# Mutating a nanobody against a DUF6036 domain-containing protein

The surface covered by this nanobody spans several helices, a short strand and neighbouring loops of its target, a DUF6036 domain-containing protein from Bacillota. Aromatic and aliphatic side chains lie there among charged and polar ones.

Target sequence: MIFNKENILKTLNKYNFDSQNYIVISGAALVLQNVKEYTSDIDITVSNELYNQLLKKYSCTFEKEIENYNVWFIDNIINFSNHYYEKIEYIELFGYKVQTIKSVLKLKKQLNRSKDKKDIQHIMDFYKDTDEVK

Starting nanobody (VHH) sequence: QVQLQESGGGLVQAGGSLRLSCAASGRTSSIYVTGWYRQAPGKERELVATILRSGRTNYADSVRGRFTIARDNAKNTVYLQMNSLNPEDTAVYYCNALTFNIETGLPSEYWGQGTQVTVSS

Predicted structure:
Amino acid sequence: MIFNKENILKTLNKYNFDSQNYIVISGAALVLQNVKEYTSDIDITVSNELYNQLLKKYSCTFEKEIENYNVWFIDNIINFSNHYYEKIEYIELFGYKVQTIKSVLKLKKQLNRSKDKKDIQHIMDFYKDTDEVK
Amino acid sequence: QVQLQESGGGLVQAGGSLRLSCAASGRTSSIYVTGWYRQAPGKERELVATILRSGRTNYADSVRGRFTIARDNAKNTVYLQMNSLNPEDTAVYYCNALTFNIETGLPSEYWGQGTQVTVSS
């Protein structure tokens, strides 16, 4: 399933999680900031409080473990963990906390995963296109 | 640093047309995307259309084929041409702009104050 900006905003509204307790990250953050058009899921990082609430409320599907943090899916749509929540640089867009483009780039470069090369290229193209002050 | 001013709202009969304007002032060269959003009473604000600096446009499914977003760079103004209006289009329409500061790596978001569109049956 793929999500554009309209779909992400409608989906976040539908689930209606407490917007002050999560941050939209990674590919979804790039779509909300118009760096790319589509993403495959809606990635969020959540507070410890929201993390426990989501695990109680939904039939979450385990995806993977990263650095001793578990990553889960809700409905194969929302991808969440409480990893990085306190460390992610964000801005507020449409009433949601959204990871900054700089932060997405930094994290994807640090992870150095082959799957992130396309997103890194989208970000680099974005910087090139928006750089009017040189 | 950026100010946005909407105009062109009003009352129109179903099937009619309106053109909204969003005039930008201030440091407008940093704007990389401009969009129109709308909020009907009791509903969430929803995306209507966007236009990127490149000229690429995108539309919400509910307005595709009826609304057109366009930019006049000489006037620093973005337009929303709304055709075949129906009562479900009744809302306050807001202009939104995203800027990006290449030096800091931080974006900023700006909203206009909104303009009312009312479509009578």

No measurements entered this work, and every structure and effect is a computed prediction. Residues are numbered sequentially along each chain, without an antibody numbering scheme.

In the starting model, the binder's CDR3 lay across target I91, L93, I101, F126 and Y127. CDR1 met target Q33, N34 and F126, while R56 of CDR2 formed a salt bridge with target E37. The binder's framework also took part, with Y37 and W111 against target F94. Each round made one mutation in the template, meaning the best design up to that point.

## Round 1: R53Y

There was reason to expect that R53Y, in CDR2, made binding much weaker. Binder R53 had only grazed target D129 and T130, yet the variant could not be placed reliably on the target. A flexible cation may suit the acidic D129 better than a rigid ring does, although such light contact hardly explains so large a loss. The starting design remained the template.

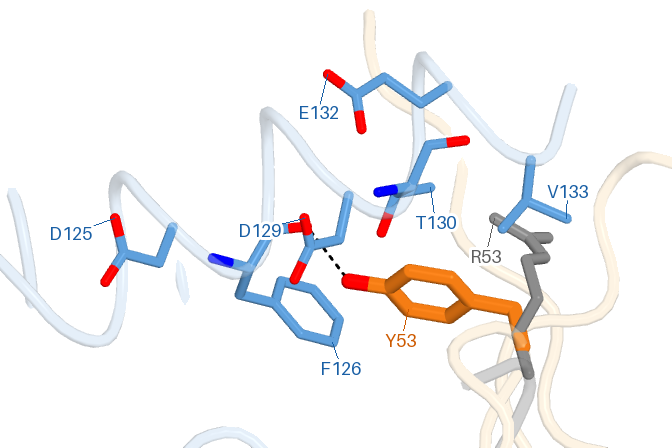
R53Y near target D129, T130 and V133, with the old side chain in gray, the new one in orange and target residues in blue. The close-ups each come from a single predicted structure, whose polar contacts are dashed; the discussion ignores those that don't recur across predictions.

## Round 2: F100I

Following F100I in CDR3, the nanobody was predicted to bind far less tightly. The phenyl ring had rested against target I101, F126 and Y127, and with isoleucine no dependable binding mode emerged. A smaller, branched side chain probably could not replace the ring's broad face against two aromatic neighbours. F100 stayed.

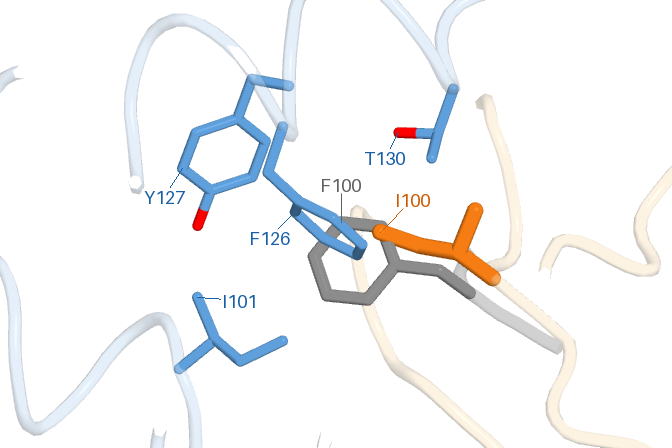
F100I, overlaid on the template's pose, with target I101, F126, Y127 and T130.

## Round 3: L52T

Put simply, L52T in CDR2 made the modelled binder stick less tightly. Leucine had brushed target N34, whereas threonine made no consistent contact. Binder L47 also traded its contact with target E6 for one with target L9, suggesting a small shift in how the framework sat. The mutation was dropped.

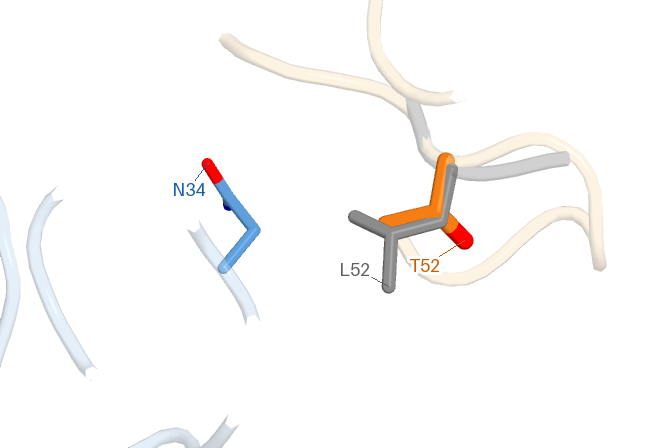
L52T beside target N34.

## Round 4: L106F

Relative to the template, L106F in CDR3 greatly weakened the predicted association. Leucine had made glancing contact with target E89 and T100, and the variant's position on the target was uncertain. The larger, stiffer ring may not have fitted, but those contacts leave the cause open. L106 was retained.

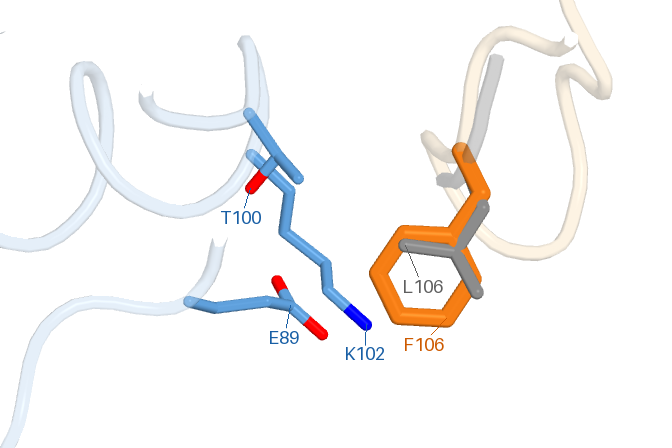
L106F, superimposed on the template's pose, with target E89, T100 and K102.

## Round 5: L52Y

Much weaker binding was to be expected from L52Y. Leucine had lain just within reach of target N34, and tyrosine yielded no convincing complex. Since both a smaller and a larger hydroxyl-bearing residue had fared worse, this CDR2 position appeared to prefer a medium-sized nonpolar side chain. Leucine stayed.

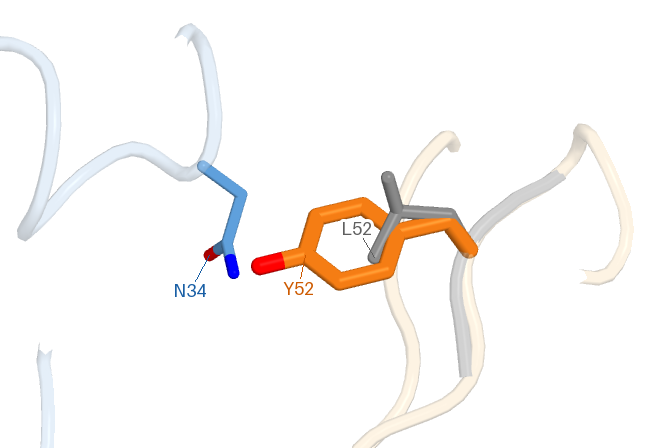
L52Y, overlaid on the template's pose, next to target N34.

## Round 6: Y32F

With Y32F in CDR1, the nanobody was computed to bind far less tightly. Tyrosine had hydrogen-bonded to the backbone of target Q33 while leaning on target F126, and the variant found no reliable placement. Phenylalanine lacks only the hydroxyl, so that hydrogen bond was probably an important anchor. Y32 was kept.

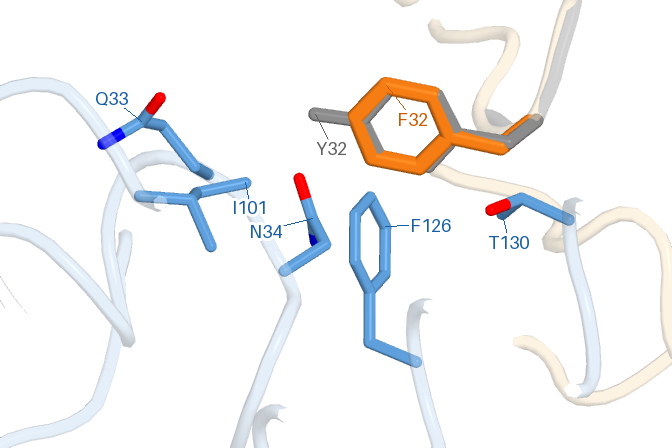
Y32F, laid onto the template's pose, with target Q33, N34 and F126.

## Round 7: F100Y

In plain terms, F100Y made the binder stick more tightly in the prediction. Tyrosine preserved the ring's contacts with target I101, F126 and Y127, reached target T130 and added a hydrogen bond to Y127. The hydroxyl seemed to supply a polar interaction without sacrificing aromatic packing. This variant became the template.

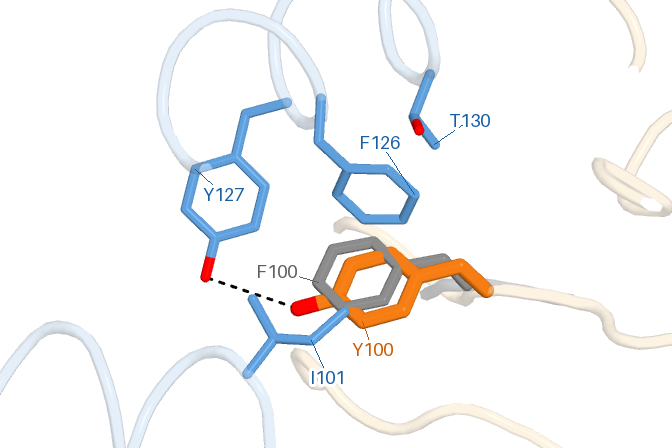
F100Y among target I101, F126, Y127 and T130.

## Round 8: Y32N

Compared with the new template, Y32N sharply weakened the modelled association. Binder Y32 had been lying against target Q33 and F126 and bonding to the Q33 backbone, and asparagine gave no well-defined complex. Although it can donate hydrogen bonds, asparagine is short and has no ring. Together with Y32F, this suggested a need for both ring and hydroxyl, and tyrosine remained.

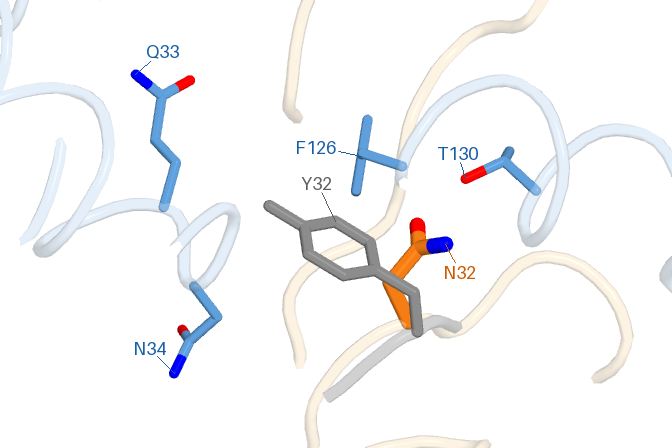
Y32N, overlaid on the template's pose, with target Q33, N34, F126 and T130.

## Round 9: Y59R

There was reason to expect that Y59R, in CDR2, made binding neither stronger nor weaker. Both side chains only skimmed target E6, so the added positive charge produced no salt bridge. Binder Y32 lost its packing against target Q33 without evident net cost. The template was unchanged.

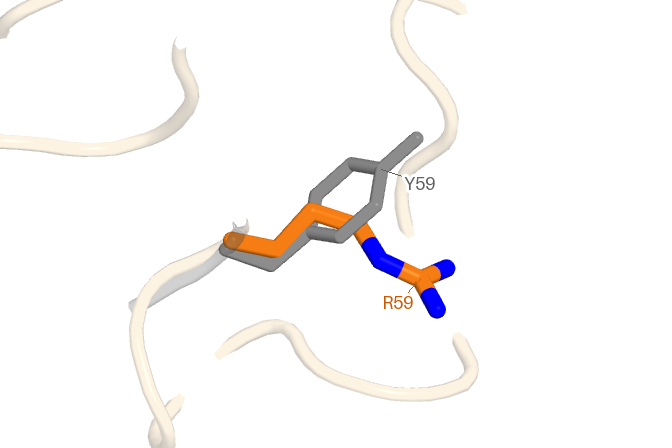
Y59R, with no target residue near enough to be drawn.

## Round 10: L98E

Following L98E in CDR3, the nanobody was expected to bind much less tightly. Leucine had sat against target F94, and the variant could not be positioned with confidence. Pressing a carboxylate against a phenyl ring would probably strip it of water while offering little in return. The mutation was discarded.

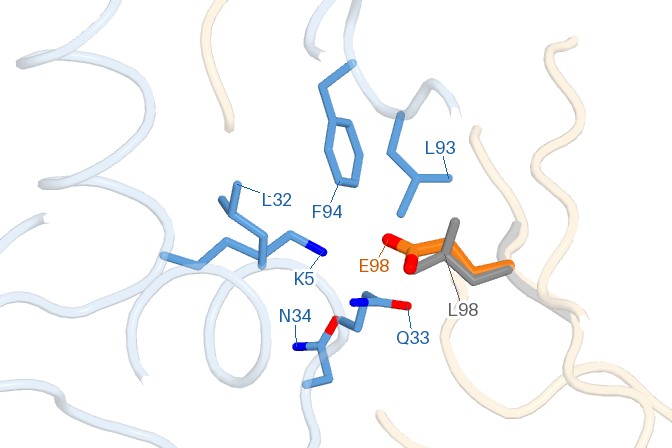
L98E, laid onto the template's pose, with target K5, Q33, L93 and F94.

## Round 11: L98I

Put simply, L98I was predicted to make the binder stick far less tightly. Isoleucine matches leucine in size and is similarly nonpolar, yet it too left the complex poorly defined. Its branch lies closer to the backbone, so the fit against target F94, or the conformation of CDR3, may depend on leucine's exact shape. L98 stayed.

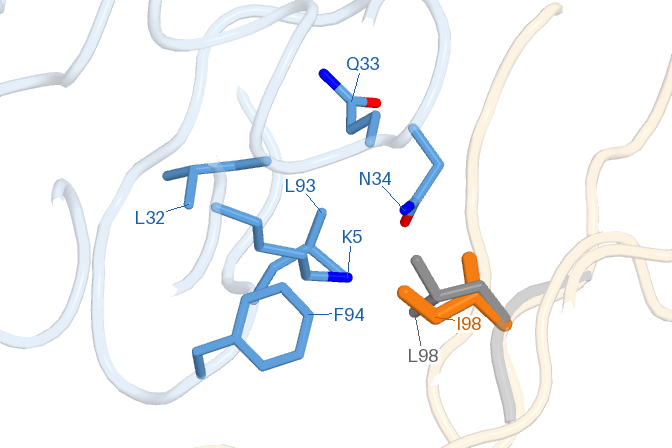
L98I, superimposed on the template's pose, with target L32, Q33, L93 and F94.

## Round 12: Y100L

Relative to the template, Y100L greatly weakened the computed association. Leucine still met target F126, Y127 and T130, but lost target I101 and the hydrogen bond to Y127. Binder Y32 also stopped packing against target Q33, and the backbone bond from binder T104 to target K102 disappeared. As with F100I, an aliphatic residue seemed unable to seat CDR3 as a ring did. Y100 was retained.

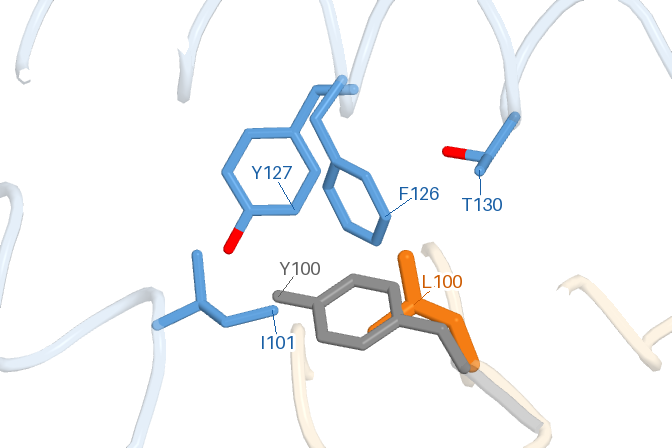
Y100L among target I101, F126, Y127 and T130.

## Round 13: T104R

T104R, in CDR3, could be expected to leave binding about as strong as before. Threonine had made a backbone hydrogen bond with target K102, whereas arginine only brushed that lysine. The bond therefore looked dispensable, and its loss alone was unlikely to explain the Y100L result. The template kept T104.

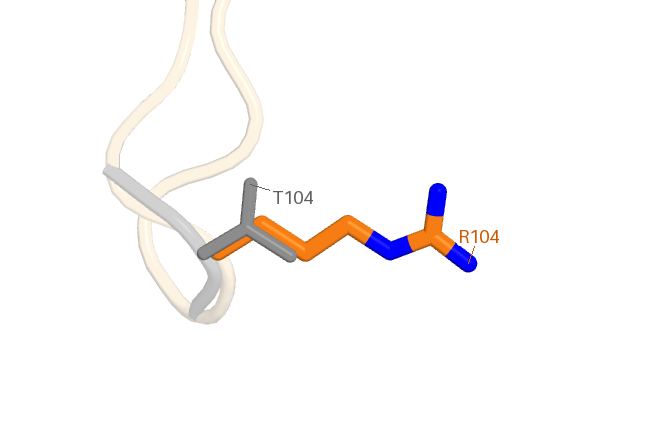
T104R, with no target residue close enough to appear.

## Round 14: N96F

After N96F, at the base of CDR3, the nanobody was predicted to bind far less tightly. Asparagine had scarcely reached target F94, and phenylalanine gave no trustworthy arrangement of the two proteins. With binder Y37, L98 and W111 already gathered around F94, another ring may have caused crowding. N96 remained.

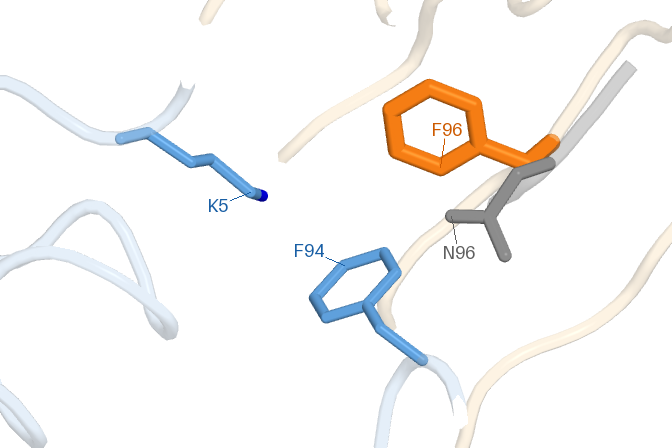
N96F near target K5 and F94.

## Round 15: R53K

In short, R53K left the modelled binder sticking much as before. In this template arginine rested on target V133, and lysine did the same. Binder I102 gained contact with target D131, while binder Y32 lost its packing against target Q33. Set beside R53Y, the result suggested that a long, flexible cation suits this position. R53K was not carried forward.

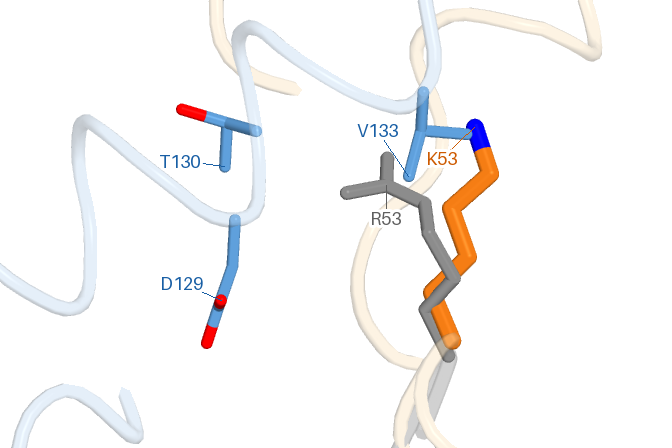
R53K with target D129, T130 and V133.

## Round 16: P107V

Relative to the template, P107V in CDR3 strengthened the predicted association. Proline had contacted target I91, while valine covered both I91 and L93 on the target's strand. This wider hydrophobic contact, perhaps helped by a less constrained backbone, apparently outweighed the loss of packing between binder L47 and target E6 and between binder Y100 and target I101. The template became F100Y/P107V.

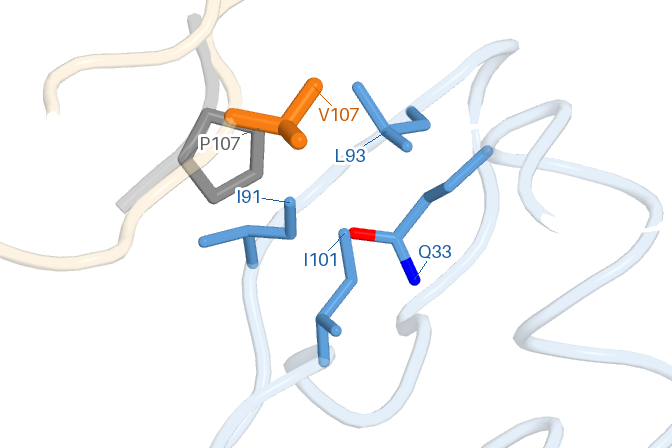
P107V with target Q33, I91, L93 and I101.

## Round 17: I102L

There was reason to expect neither stronger nor weaker binding from I102L in CDR3. Both isomers lay against target D131, and no other contact changed. Branching seemed to matter much less here than at binder position 98. The template kept I102.

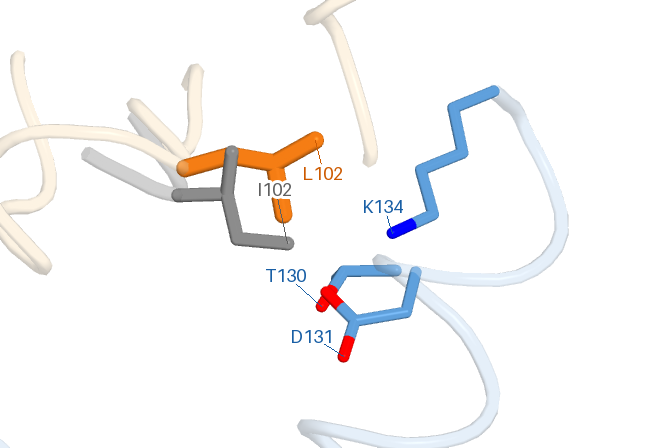
I102L near target T130, D131 and K134.

## Round 18: G105Q

Following G105Q in CDR3, the nanobody was predicted to bind about as tightly as the template. Glycine had grazed target K102, and glutamine made only faint contact with target K102 and Y127. The position apparently had room for a side chain but gained little from this one. G105 stayed.

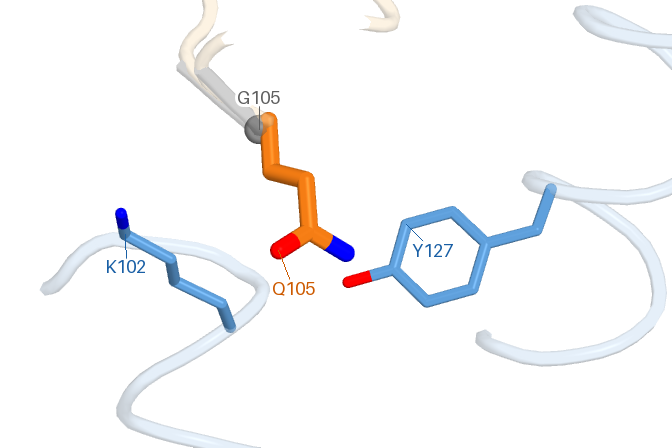
G105Q beside target K102 and Y127.

## The F100Y/P107V design

The best design overall carried F100Y/P107V, and its predicted binding was far better than that of the starting nanobody.

Final sequence: QVQLQESGGGLVQAGGSLRLSCAASGRTSSIYVTGWYRQAPGKERELVATILRSGRTNYADSVRGRFTIARDNAKNTVYLQMNSLNPEDTAVYYCNALTYNIETGLVSEYWGQGTQVTVSS

Its interface was modelled with confidence. Binder Y100 lay against target F126, Y127 and T130, although the hydrogen bond to Y127 seen in round 7 was not evident in this model. Along the target's strand, binder V107 covered I91 and L93, and binder E109 hydrogen-bonded to the backbone of the adjoining target F94.

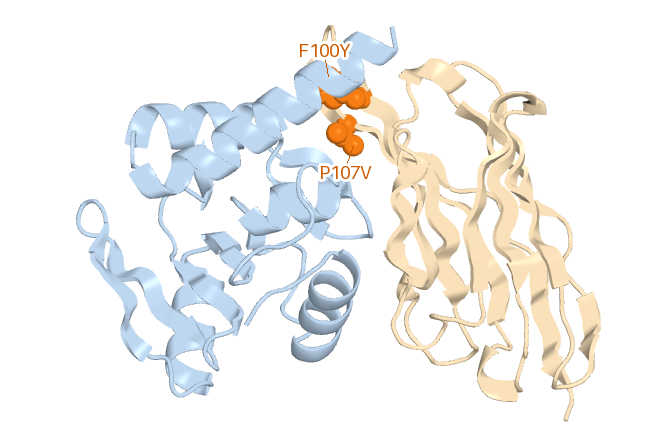
The whole final complex, with the target in pale blue, the binder in pale orange and the F100Y/P107V side chains as orange spheres.

## What this target wants from a binder

The predictions favor a binder that closely fits the target's aromatic and aliphatic patches. Against target F126 and Y127, they favor a ring at binder position 100, preferably tyrosine. At binder position 32 they favor tyrosine, whose ring meets target F126 while its hydroxyl reaches the backbone of target Q33. Target F94 is best served by leucine at binder position 98, alongside the framework's Y37 and W111, which were not varied. Over target I91 and L93, valine is preferred to proline at binder position 107.

Around this core, the models favor leucine at binder positions 52 and 106, asparagine at 96, and arginine or lysine at 53. They tolerated the substitutions tried at 59, 102, 104 and 105 without benefit. They argue against aliphatic residues at 100, removing the hydroxyl or ring at 32, and a negative charge or altered branching at 98. They also caution against treating a light contact as room for an aromatic ring, since adding one at binder position 52, 53, 96 or 106 greatly weakened predicted binding each time.